Substitutions in a nanobody against a DUF177 domain-containing protein

The target, a DUF177 domain-containing protein from Verrucomicrobiota: MIKIHINQIPEGETLHLEGEMDPASLGLEEGGAQPLGLLSYTLDVGLSAGGLFATGTLAQKMKMTCVSCLQPFEYCLMVENFALQKELDGCELVDLTFEVREDIHLLLPMHPRCDLGGDKKCPVQFPQRVASSQEVSEARPVWAALDHIKL

The starting nanobody, numbered sequentially rather than by an antibody scheme: QVQLQESGGGLVQAGSSLRLACAATGSIDSNSFMGWYRQAPGKQRGMVAIIAGDGDTFYADSVKGRFTISRDNAKNTVYLQMNSLKPEDTATYYCHAAVPLGGSPRDRMHGYWGQGTQVTVSS

Every structure and binding effect here is a computed prediction, not a measurement.

1. Problem: Would tyrosine in place of the nanobody's CDR3 Arg108 likely compromise its hold on the target? Solution: Yes, probably. Arginine forms salt bridges with target Glu102 and Asp103, whereas tyrosine only rests against Glu99 and Glu102. This acidic helix appears to prefer a positive partner.

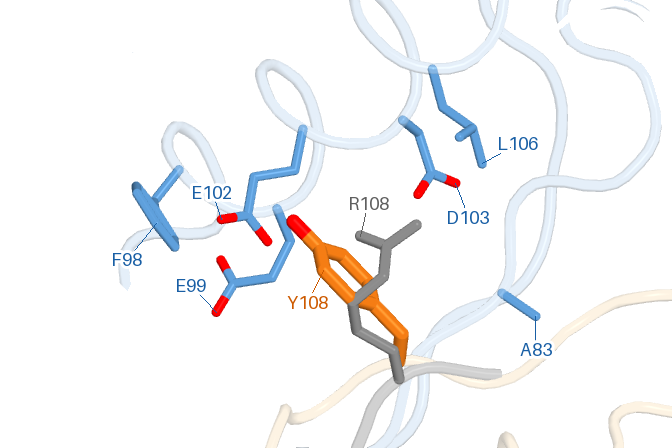
Tyrosine (orange) in place of Arg108 (gray), near target Glu99, Glu102 and Asp103 (blue). These views use one predicted model apiece and draw its polar contacts as dashes; the discussion ignores those that don't recur across predictions.

2. Problem: How do proline in place of CDR2 Ala52 and arginine in place of CDR3 His110 affect the favourability of binding? Solution: It is predicted to fall. Alanine grazed target Ser48 and histidine hydrogen-bonded to target Asn81, but the variant cannot be placed reliably. Either substitution could be responsible.

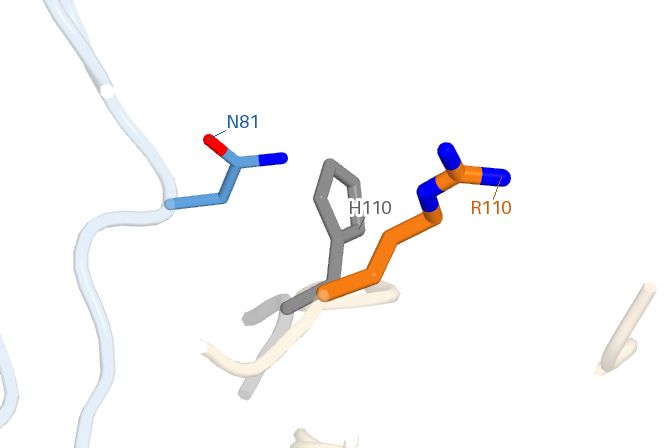
Arginine in place of His110, beside target Asn81.

3. Problem: Where does a variant with asparagine in place of CDR3 Asp107 and tyrosine in place of His110 stand against the starting design? Solution: Ahead in predicted binding, so both carry forward. Asparagine keeps the backbone hydrogen bond to target Gln85 and adds packing against Gln85 and Lys86. Tyrosine preserves the bond to target Asn81 and also lies against it. The extra packing may explain the gain, though neither substitution can be credited alone.

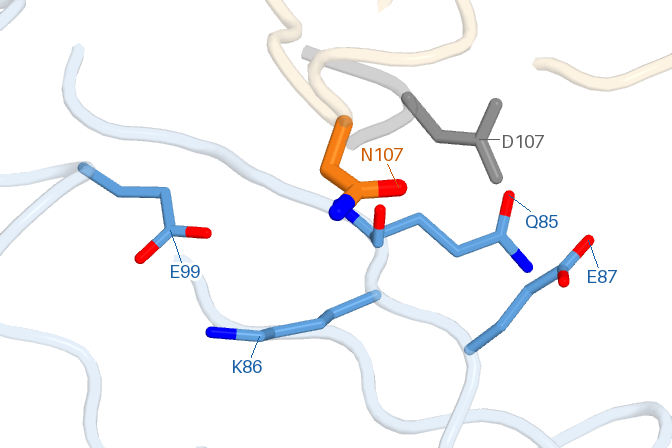
Asparagine in place of Asp107, near target Gln85, Lys86 and Glu99.

4. Problem: What do tyrosine in place of Phe58 and isoleucine in place of Tyr59, both in CDR2, do to affinity? Solution: Predicted affinity increases, and both are kept. The ring at 58 still meets target Gly12, Glu13, Leu47 and Phe53, losing Ser48 but adding a hydrogen bond to Leu47's backbone. Position 59 retains its backbone bond to Gly12. Elsewhere, binder Asp61 gains a backbone bond to Glu13, and binder Phe33 leaves Ser48. The new hydroxyl plausibly helps, but is not tested alone.

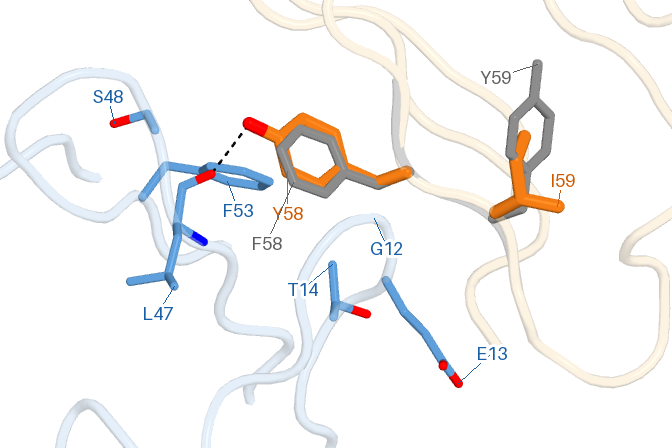
Tyrosine in place of Phe58 and isoleucine in place of Tyr59, near target Gly12, Leu47 and Phe53.

5. Problem: Would glutamine in place of Tyr58 and alanine in place of CDR3 Gly111 likely loosen the hold? Solution: Yes, probably severely, and no dependable binding position emerges. Glutamine removes a broadly contacting ring, while alanine adds a methyl where the backbone bonded to target Asn81. Either might do the damage.

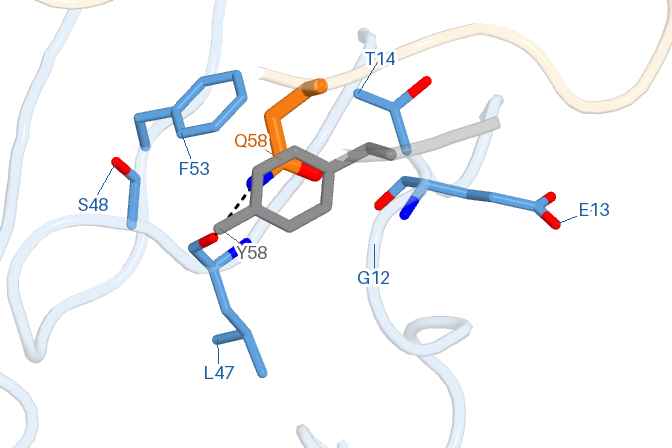
Glutamine in place of Tyr58, near target Gly12, Leu47 and Phe53.

6. Problem: How does asparagine in place of Ile59 affect the favourability of binding? Solution: It drops sharply in the prediction. The backbone bond to target Gly12 survives, and binder Phe33 regains target Ser48, so the contacts do not explain the loss.

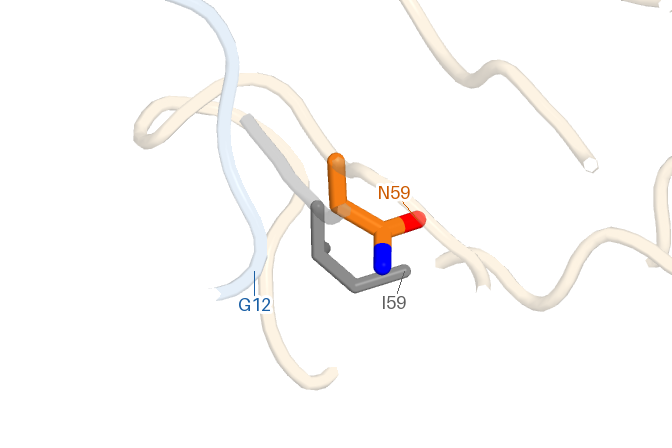
Asparagine in place of Ile59, beside target Gly12.

7. Problem: Where does tyrosine in place of CDR1 Phe33 stand against the best design so far? Solution: About level in predicted binding, so phenylalanine stays. Both rings lean on target Phe53 and Gln85. Tyrosine adds a hydrogen bond to Gln85, which perhaps only repays the cost of drawing its hydroxyl out of water.

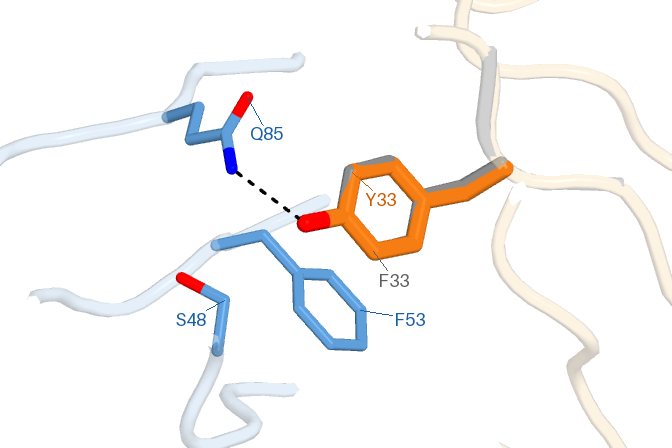
Tyrosine in place of Phe33, near target Phe53 and Gln85.

8. Problem: What effect do valine in place of Phe33 and lysine in place of Gly111 have on affinity? Solution: Predicted affinity falls steeply, leaving the complex's arrangement uncertain. Valine may be too short to reach target Phe53 and Gln85, or lysine may crowd the backbone pairing with target Asn81.

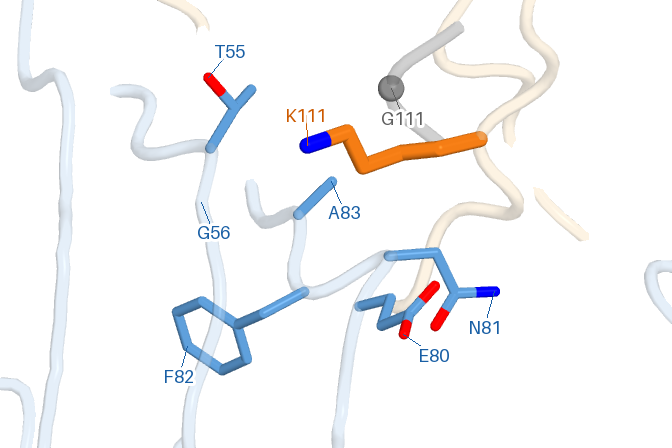
Lysine in place of Gly111, near target Glu80, Asn81 and Phe82.

9. Problem: Would methionine in place of Ala52 likely compromise the hold? Solution: Unlikely; it would probably tighten, and methionine is adopted. Alanine had no lasting contact, while the longer, flexible, nonpolar side chain reaches target Phe53, apparently filling spare room. Binder Phe33 shifts from target Gln85 to Thr55, and framework Tyr37 gains packing and a hydrogen bond with target Asp44.

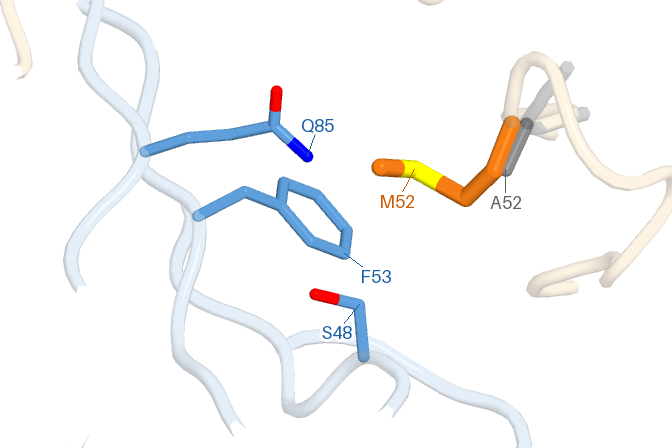
Methionine in place of Ala52, near target Ser48, Phe53 and Gln85.

10. Problem: How is the favourability of binding affected by glycine in place of CDR2 Asp54 and alanine in place of Tyr110? Solution: It is computed to go down. Aspartate only brushed target Ala49, whereas tyrosine both bonded to and covered target Asn81. Neither replacement makes a steady contact, and binder Tyr37 loses target Asp44. The missing ring is the likelier cause, though unproven.

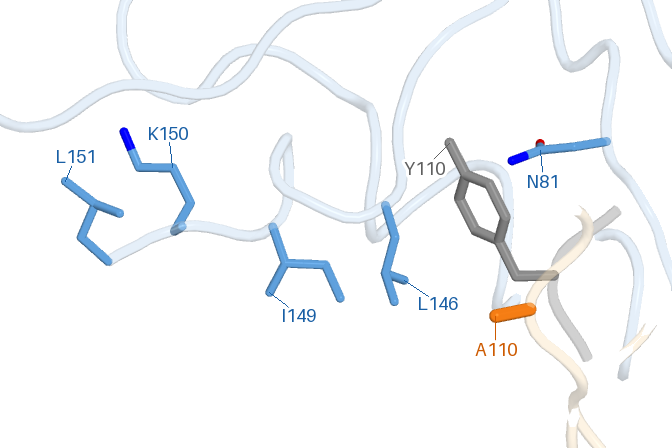
Alanine in place of Tyr110, near target Asn81 and Ile149.

11. Problem: How does a variant with glutamate in place of Asp54 and serine in place of CDR2 Thr57 compare with the best design so far? Solution: Its predicted binding is about equal, and neither is retained. Position 54 loses its faint touch on target Ala49, and 57 still skims target Gly12. Such peripheral positions seem to tolerate conservative substitutions.

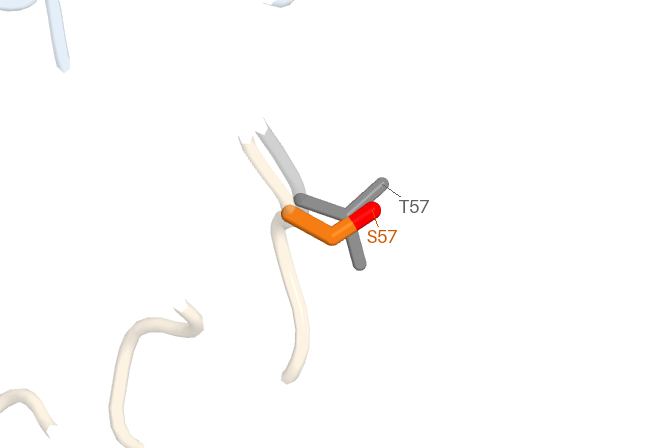
Serine in place of Thr57, with no target residue close enough to draw.

12. Problem: What does tyrosine in place of CDR3 Met109 do to affinity? Solution: Modelled affinity decreases. Tyrosine keeps the backbone bond to target Ala83 and the packing along Ala83, Leu84 and Gln85, even adding a hydrogen bond to Gln85. However, binder Tyr37 loses target Asp44, and binder Tyr110 loses its bond to Asn81. The rigid ring may unsettle the wider fit.

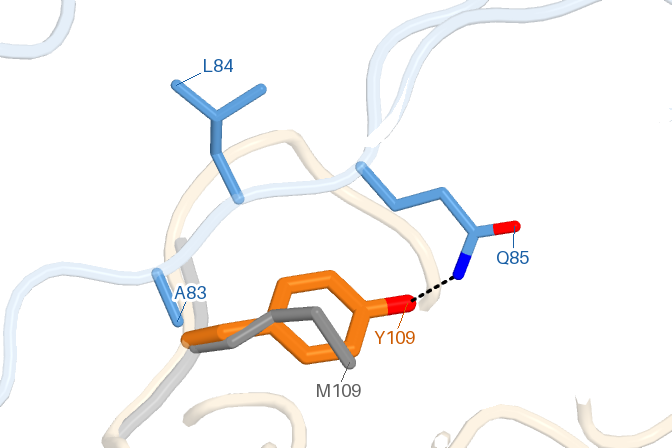
Tyrosine in place of Met109, along target Ala83, Leu84 and Gln85.

13. Problem: Would glycine in place of Asn107 likely weaken the hold? Solution: Yes, probably by a lot. The backbone bond to target Gln85 remains, but packing against Gln85 and Lys86 disappears, as does a hydrogen bond asparagine now makes to target Glu99. A new salt bridge from binder Arg106 to target Glu87 does not compensate. Glycine may also make the loop too flexible.

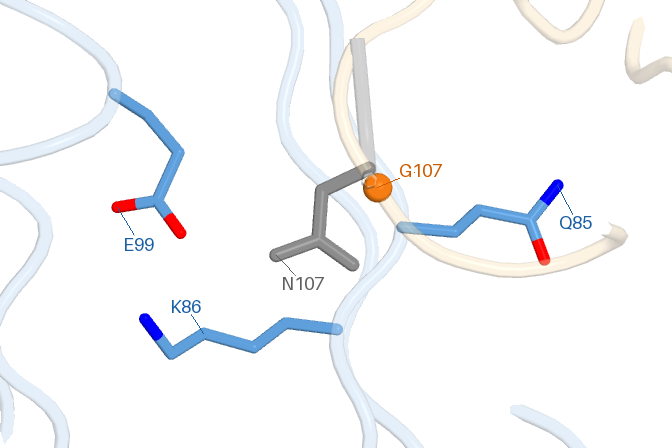
Glycine in place of Asn107, near target Gln85, Lys86 and Glu99.

14. Problem: How does aspartate in place of Tyr110 change the favourability of binding? Solution: It declines in the prediction. The short, charged side chain hardly reaches target Asn81, giving up both hydrogen bond and packing. Binder Tyr37 also moves from target Asp44 to Thr55.

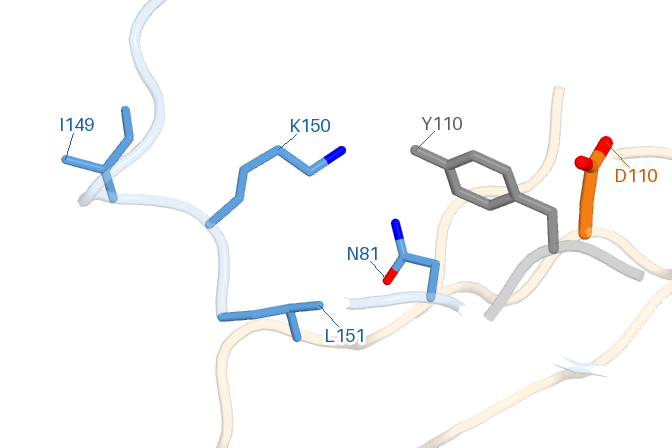
Aspartate in place of Tyr110, near target Asn81 and Lys150.

15. Problem: Where does glutamate in place of Tyr110 stand relative to the best design so far? Solution: Behind it in predicted binding. Glutamate is long enough to hydrogen-bond to target Asn81 but does not pack there, and binder Tyr37 again loses target Asp44. The bond alone appears insufficient to replace the ring.

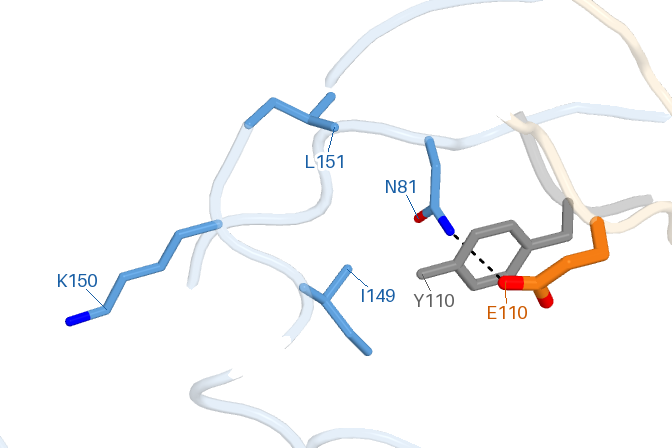
Glutamate in place of Tyr110, near target Asn81 and Lys150.

16. Problem: What happens to affinity with tyrosine in place of Asn107 and tryptophan in place of Gly111? Solution: Predicted affinity plunges, and no trustworthy complex results. Both original residues paired with the target's backbone, at Gln85 and Asn81 respectively. Bulky rings could obstruct either pairing.

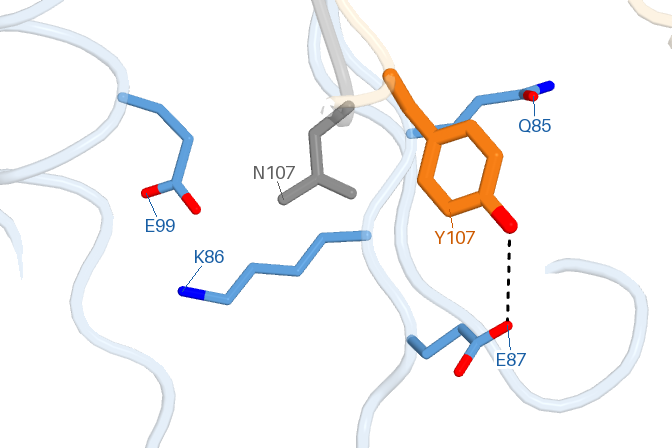
Tyrosine in place of Asn107, near target Gln85, Lys86 and Glu99.

17. Problem: Would phenylalanine in place of Met52 and histidine in place of Tyr110 likely compromise the hold? Solution: Yes, probably greatly, with the nanobody's placement left in doubt. Methionine lay against target Phe53 and tyrosine against target Asn81. The starting design accommodated His110, so suspicion falls more on the stiff ring at 52.

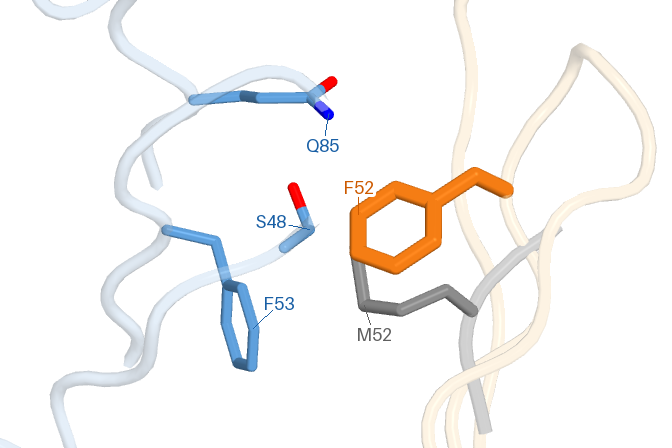
Phenylalanine in place of Met52, near target Ser48, Phe53 and Gln85.

18. Problem: How do tyrosine in place of Met52 and glutamate in place of Tyr110 affect the favourability of binding? Solution: It is predicted to fall heavily, with no reliable binding geometry. Glutamate alone cost less and kept its bond to target Asn81. The further loss points to Tyr52, which may not fit beside target Phe53 as methionine does.

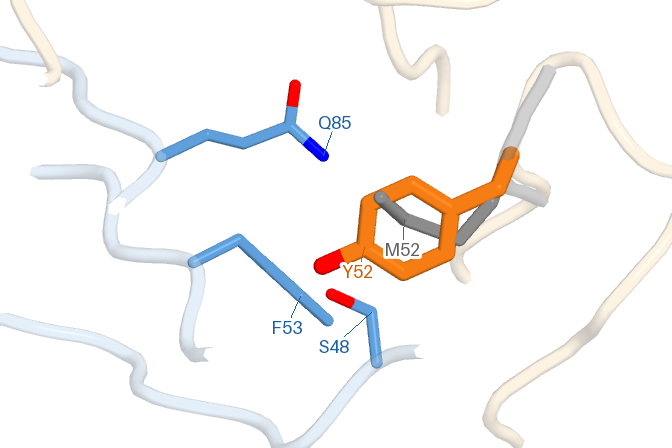
Tyrosine in place of Met52, overlaid on the earlier design's pose near target Ser48, Phe53 and Gln85.

The best design overall is variant 9, carrying Met52, Tyr58, Ile59, Asn107 and Tyr110. It is predicted to bind far better than the start, through a confidently modelled interface.

Its sequence: QVQLQESGGGLVQAGSSLRLACAATGSIDSNSFMGWYRQAPGKQRGMVAIIMGDGDTYIADSVKGRFTISRDNAKNTVYLQMNSLKPEDTATYYCHAAVPLGGSPRNRMYGYWGQGTQVTVSS

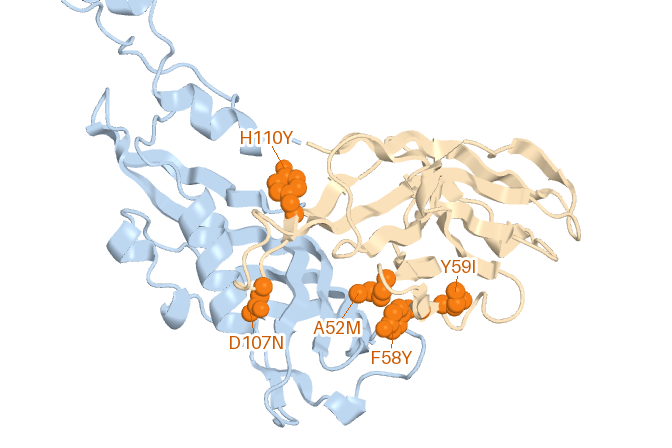
The final complex, target pale blue and nanobody pale orange, with substituted side chains as orange spheres.

Against this target, the predictions favor a CDR3 whose backbone at 107, 109 and 111 pairs with target Gln85, Ala83 and Asn81. Along it, they prefer asparagine at 107, positive arginine at 108 for the acidic helix, flexible methionine at 109 and tyrosine at 110 against Asn81. Around target Phe53, they favor nonpolar packing from the binder's Ile50, Met52, a ring at 33 and Tyr58, which is paired with Ile59 and also bonds to target Leu47's backbone.

They disfavor asparagine at 59, glycine at 107, tyrosine at 108 or 109, and acidic residues at 110. Rings at 52 and any side chain at 111 also look risky, although these appear only alongside other substitutions. An added hydrogen bond, as at 33 or 109, does not by itself ensure better predicted binding.